# Shaping a minibinder against an archaeal gelsolin-like protein

The surface covered by this binder is an exposed helix, together with neighboring strands and loops, on a gelsolin-like domain-containing protein from Archaea. The 79-residue binder meets it mainly through its first and third helices.

Target sequence: MDKFSKEVNNLQGIILRNGQKVTVEEKNANELFSEGQCAVFVDNTKKEIFLWKGKKSHARDRFSAAHLAENLDKREFGGAGRIIQDAKRIKKTIASSEIEDIPQGILRSSGI

Starting binder sequence: SEEELEEAFQKLIEVARFFVERGEKKVSREQLIKAFAKKLSGFSKKKQKQFAKSLWRLILDGDSDEVDPAALLKELEEN

Backbone model:
């Protein structure tokens, strides 16, 4: 397998919309950064968590996304991670990354 | 758990309503966090801290240290 033809950095993510967990796999940028939803992305290598809170998102989803981000930092990084909310930085990082779903076991452990 | 998260969210609604019913037009982020933590007394101290951090993260987007409880309540009750 030729590893050199592919980026190794992966982000894991989940979308929170209308009280539901929605997968990020095979979604384009418009679907990931809809203003009507929230999303959380994790870079396990850099210990960075990206918290997207769409300007039209429901407060329940914003609370759930914030809670997930804080719990992921605690459980996965011992609280040593960085939670990043800057929209431009989030979009730039995602554009240069491969995105897969956060494993279900991790989501359950984080109270989601 | 999802159940605990929903319970905490309902307590947040109760806190916002409490300030509205008292006629408060502005509350500090600190006042809001403290009242929320008090409503969470049925949770462990660890859980109280977690939910308080989640609330802080939720309200951090504003430029002001003060929150309008009526505006917050309206947001929390929207579907």
């Amino acid at each position: 397998m030729d590893k050199f033809s592919k980026e190794v950095n992966n982000l894991q993510g989940i979308i929170l919309r209308n009280g539901q967990k929605v997968t990020v796999e095979e979604k384009n940028a418009n679907e990931l950064f809809s203003e009507g939803q929230c999303a959380v992305f994790v870079d396990n290598t850099k210990k960075e968590i990206f918290l997207w809170k769409g300007k039209k998102s429901h407060a329940r989803d914003r609370f759930s996304a914030a809670h997930l981000a804080e719990n992921l930092d605690k459980r996965e990084f011992g609280g040593a991670g960085r939670i990043i909310q800057d929209a431009k930085r989030i979009k730039k990082t995602i554009a240069s990354s491969e995105i897969e779903d956060i494993p279900q076991g991790i989501l359950r452990s984080s109270g989601i | 758990s999802e159940e605990e998260l929903e319970e905490a969210f309902q307590k947040l609604i109760e806190v916002a309503r409490f300030f509205v019913e008292r006629g408060e037009k502005k509350v500090s982020r600190e006042q809001l966090i403290k009242a929320f933590a008090k409503k969470l007394s049925g949770f462990s101290k660890k859980k109280q801290k977690q939910f308080a951090k989640s609330l802080w993260r939720l309200i951090l987007d504003g430029d002001s240290d003060e929150v309008d409880p009526a505006a917050l309540l309206k947001e929390l009750e929207e579907n």

All structures and binding effects described here are computed predictions, and none has been measured in an experiment.

On the target helix, F63 and H67 lie among charged residues such as R60 and E70, with K53 and I83 on strands nearby. Throughout, a letter with a number denotes a target residue, while binder residues are identified by position. Each trial makes swaps in the reference, the best design so far, which is initially the starting binder.

## The target helix and its charged borders

Trial 1 swaps K to H at position 53 and S to F at position 54. The lysine rests against E70, while the serine touches F63 and hydrogen-bonds to H67. The pair is predicted to destabilize the complex greatly. The phenylalanine reaches A66 and E70 but lacks the hydrogen bond, and the histidine only grazes E70. A large ring may fit poorly between the helices.

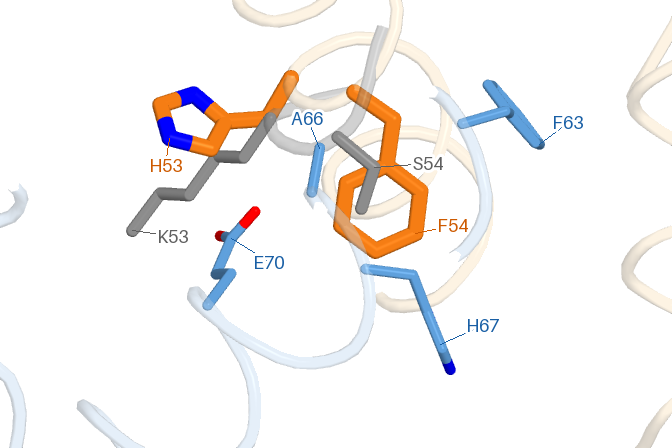
S to F at position 54 and K to H at position 53 near F63, H67 and E70, with old side chains gray, new ones orange and target residues blue. Throughout, dashed lines are the polar contacts of just the one model drawn; the description keeps to bonds found in a majority of the models.

In trial 2, E to Q at position 2 and D to L at position 61 replace acids that form salt bridges with K21 and K53, respectively. This is expected to hurt binding. The leucine still touches K53, but neither replacement is charged, so the lost bridges are the likely cost.

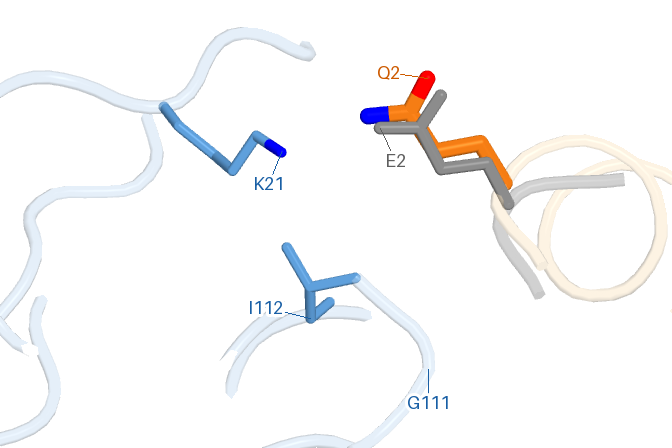
E to Q at position 2, with K21, G111 and I112.

Trial 3 combines E to N at position 6 with R to N at position 57. The glutamate pairs with R60. The arginine pairs with E70, lies against L51, A66 and I83, and has a backbone hydrogen bond with K53. The swaps are predicted to destabilize the complex. The asparagines hydrogen-bond to R60 and Q85, which apparently cannot compensate for the lost salt bridges and nonpolar contact.

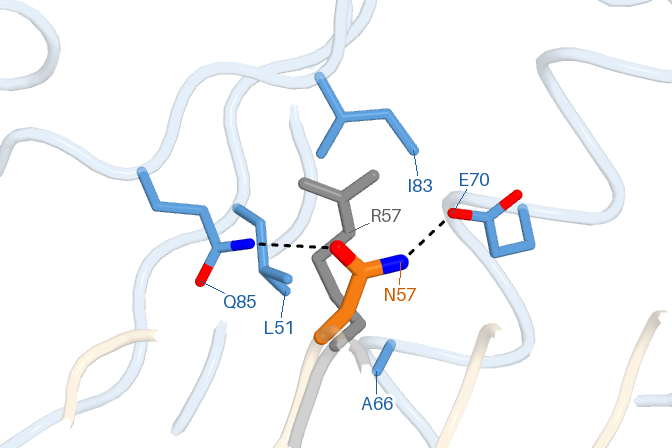
R to N at position 57, with L51, A66, E70, I83 and Q85.

## Contacts around F63 and H67

Trial 4 swaps F to N at position 51, K to N at position 53 and L to F at position 76. The old residues touch H67, E70 and, faintly, A59. A large destabilization is predicted. Neither asparagine keeps a stable contact, which probably outweighs the new phenylalanine's packing against A59.

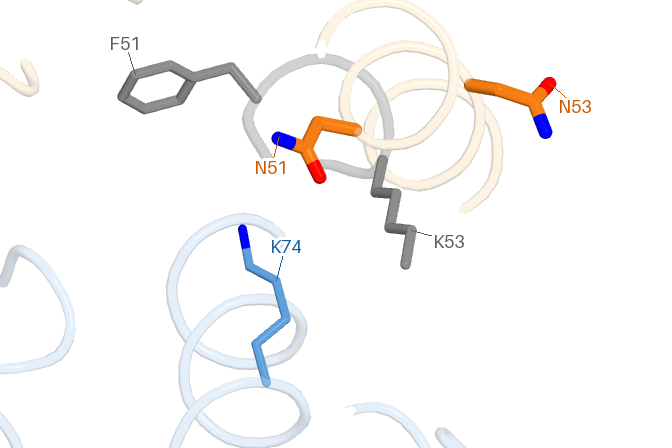
F to N at position 51 and K to N at position 53, with K74 and the old binder overlaid on the new pose.

Trial 5 makes Q to R at position 50, which skims H67, N71 and K74, and F to I at position 51, which rests on H67. These swaps are expected to hurt. The arginine hydrogen-bonds to N71, while the isoleucine meets F63 instead of H67, possibly a poor exchange.

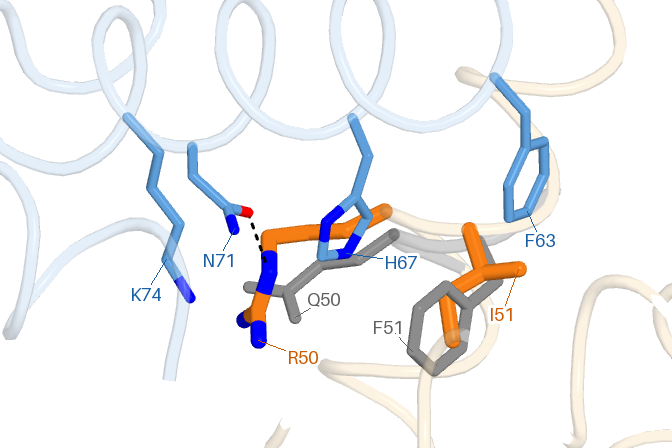
Q to R at position 50 and F to I at position 51, with F63, H67 and N71.

Trial 6 brings L to I at position 12, L to A at position 55 and R to Q at position 57. Both leucines brush F63, and the arginine spans E70 and I83. The prediction is a less stable complex. The isoleucine settles against F63, the alanine stays marginal, and the glutamine hydrogen-bonds to K53 and Q85. Losing the arginine's reach to E70 and I83 may be responsible.

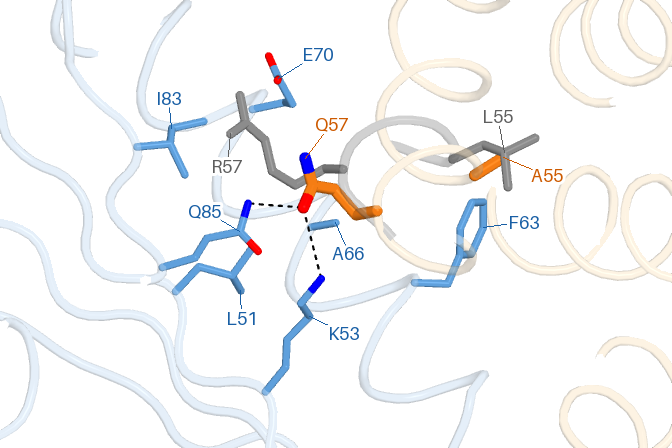
R to Q at position 57 and L to A at position 55, with F63, E70, I83 and Q85.

Trial 7 swaps L to V at position 5, F to Y at position 9 and S to V at position 54. All three old residues touch F63, and the serine also hydrogen-bonds to H67. Together the swaps are predicted to stabilize the complex, and this design becomes the reference. Position 5 keeps F63 and H67, the tyrosine hydrogen-bonds to the backbone of R60, and position 54 trades its hydrogen bond for contact with A66. A compact nonpolar group plausibly suits that gap, though no swap is tested alone.

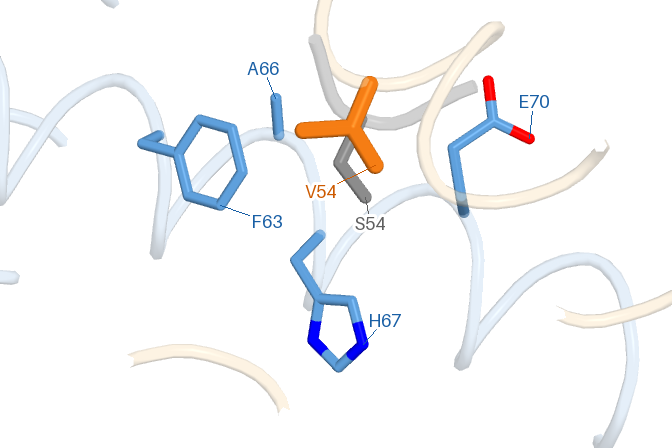
S to V at position 54, with F63, A66, H67 and E70.

In trial 8, F to L at position 51 replaces a ring now touching F63 and H67, and D to N at position 61 replaces the partner of K53. The combination is expected to hurt. Both new residues only graze those neighbors, suggesting a cost from looser packing, the missing salt bridge or both.

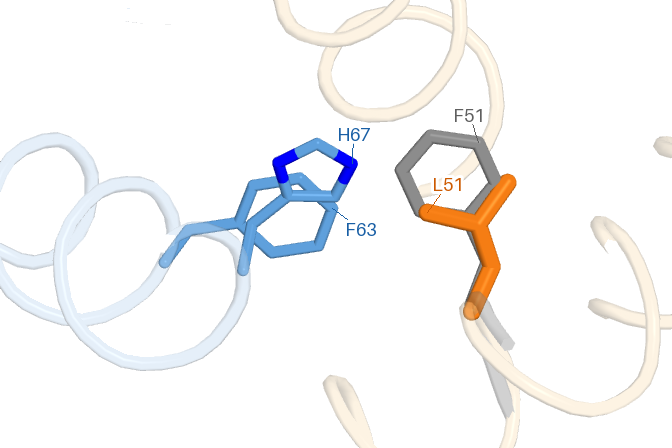
F to L at position 51, with F63 and H67.

Trial 9 swaps V to I at position 5, which touches F63 and H67, and L to V at position 58, which touches R62 and F63. Predicted stability is essentially unchanged, so the reference stays. Both replacements remain nonpolar and keep the same partners, which probably explains the tolerance.

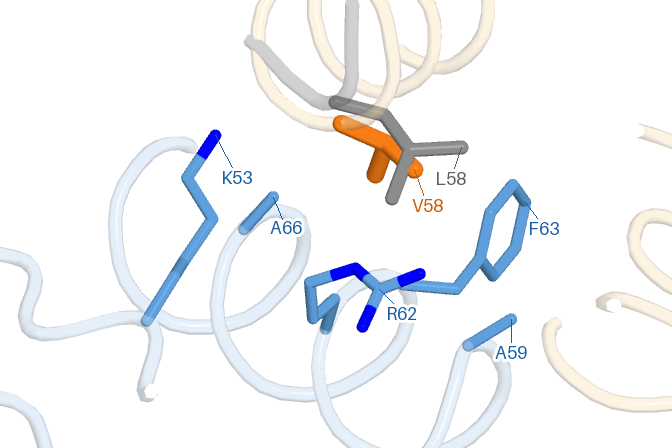
L to V at position 58, with A59, R62 and F63.

## The rim near Q85 and R62

Trial 10 makes E to R at position 7, which has no stable target contact, and L to N at position 60, which brushes Q85. The pair is expected to help and is carried forward. Neither new residue engages the target more closely, so their own contacts do not explain the gain. Elsewhere, positions 54 and 57 add packing against E70, and position 57 gains a backbone hydrogen bond with Q85.

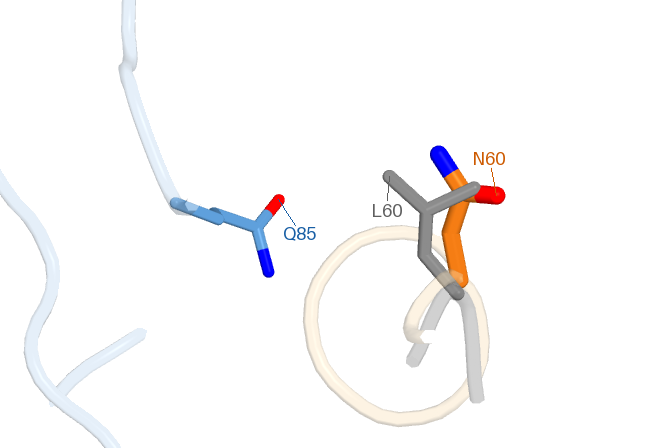
L to N at position 60, beside Q85.

Trial 11 swaps L to F at position 12 and E to M at position 75. In the reference, the leucine lies against F63 and the glutamate forms a salt bridge with R62. The swaps are expected to hurt badly. The bridge disappears, and positions 8, 12 and 36 all lose contact with F63, perhaps because the larger ring disturbs the binder's own packing.

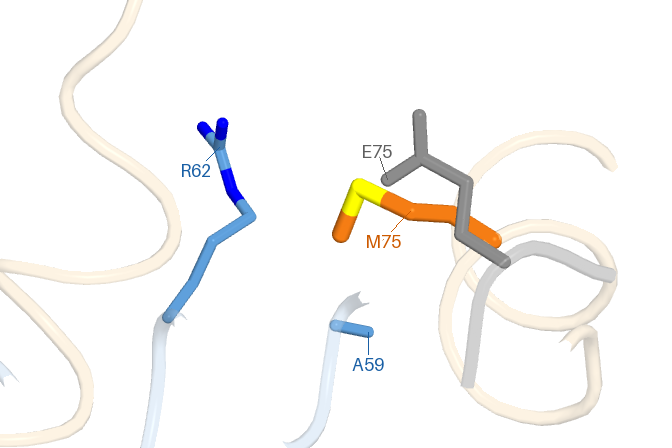
E to M at position 75, with A59 and R62.

## Across the helix to the neighboring strands

Trial 12 pairs V to Q at position 54, nestled among F63, A66, H67 and E70, with R to N at position 57, whose contacts include E70 and I83. The complex is predicted to be much less stable. Both positions let go of E70, and the asparagine also loses I83. Its hydrogen bonds to K53 and Q85 seem a poor substitute.

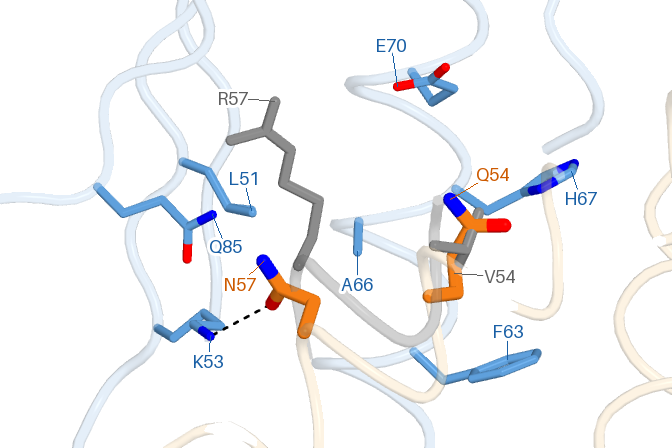
R to N at position 57 and V to Q at position 54, with K53, A66, E70 and Q85.

Trial 13 makes A to K at position 8, which touches F63, and F to M at position 51, which touches F63 and H67. The expected effect is about neutral, and the reference is kept. The lysine adds a hydrogen bond to H67, while position 9 loses its bond to R60. Methionine retains both of the ring's partners, suggesting that contact here matters more than aromaticity.

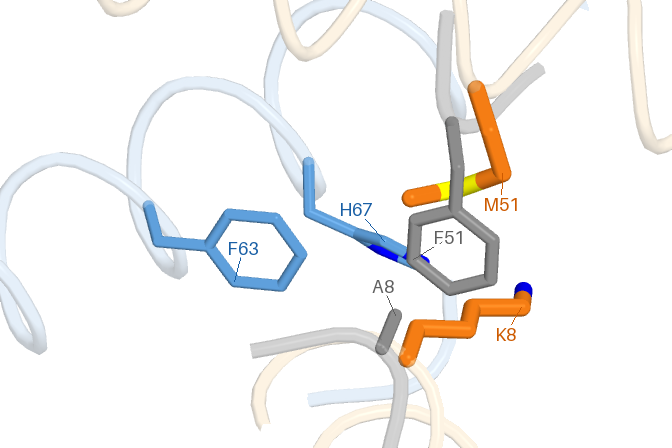
F to M at position 51 and A to K at position 8, with F63 and H67.

Trial 14 swaps L to D at position 58, which lies against R62 and F63, and D to I at position 61, which pairs with K53. This is predicted to destabilize the complex severely. Both replacements make only glancing contact. The likely problem is a charge where nonpolar packing is needed, and a hydrocarbon where K53 favors an acid.

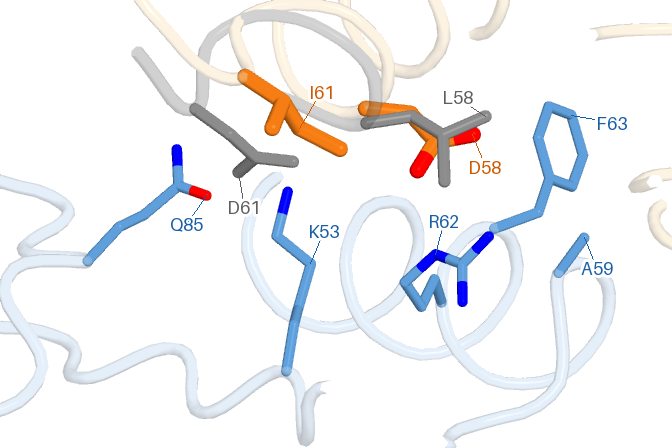
L to D at position 58 and D to I at position 61, with K53, R62 and F63.

In trial 15, F to I at position 51 replaces the ring on F63 and H67, and R to D at position 57 replaces the side chain spanning A66, E70 and I83. The pair is expected to hurt greatly. The isoleucine scarcely reaches the ring's partners, while the aspartate loses the arginine's packing and sits near E70, which probably repels it.

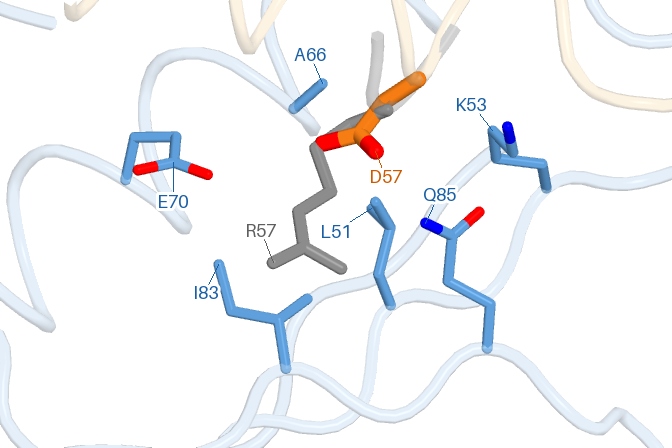
R to D at position 57, with A66, E70 and I83.

Trial 16 swaps R to Y at position 57 and L to F at position 58. The arginine pairs with E70 and touches A66 and I83, while the leucine meets R62 and F63. The swaps are predicted to stabilize the complex, and both enter the reference. The tyrosine keeps I83 without the salt bridge, and the phenylalanine adds A59. Broader nonpolar contact may repay the lost charge pair, although the two contributions cannot be separated.

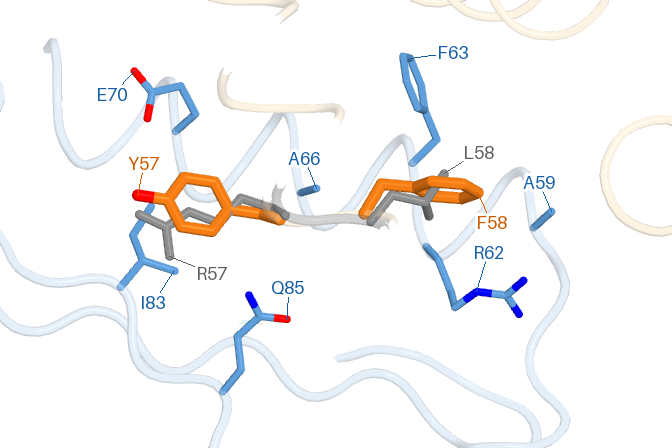
R to Y at position 57 and L to F at position 58, with A59, F63, E70 and I83.

## The binder's first helix

Trial 17 makes E to D at position 4, which has no lasting target contact, and V to F at position 5, which touches F63 and H67. No appreciable change in stability is predicted, and neither swap is kept. The aspartate stays clear of the target. The ring adds R60 and S64, but position 36 loses F63, possibly offsetting that gain.

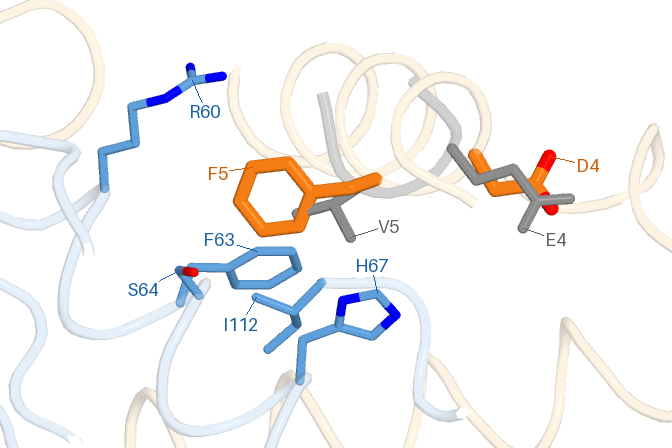
V to F at position 5 and E to D at position 4, with R60, F63, S64 and H67.

## What the target wants from a binder

The best design comes from trial 16 and includes the swaps of trials 7 and 10. Its interface is modelled with confidence, and the complex is predicted to be far more stable than the starting one.

Final binder sequence: SEEEVERAYQKLIEVARFFVERGEKKVSREQLIKAFAKKLSGFSKKKQKQFAKVLWYFINDGDSDEVDPAALLKELEEN

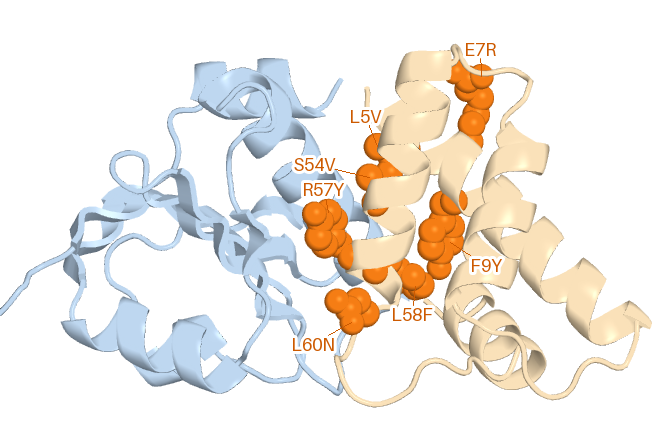
The whole final complex, with the target pale blue, the binder pale orange and side chains that differ from the start as orange spheres.

Because every trial combines swaps, preferences at single positions are inferences. The predictions favor a nonpolar enclosure for F63, built from positions 5, 8, 9, 12, 36, 51, 54 and 58. Position 5 accepts several hydrophobic sizes, and position 9 suits an aromatic such as Y. Position 51 favors F or M reaching H67, position 54 a compact V, and position 58 a hydrophobe such as F. Position 57 favors a side chain long enough to reach I83, either R or, alongside F at position 58, Y. Around this core, acids at positions 2, 6, 61 and 75 complement K21, R60, K53 and R62.

The predictions argue against neutralizing those acids, enlarging position 12 or 54 beyond L and V respectively, placing N, Q or D at position 57, or putting an acid against F63 at position 58.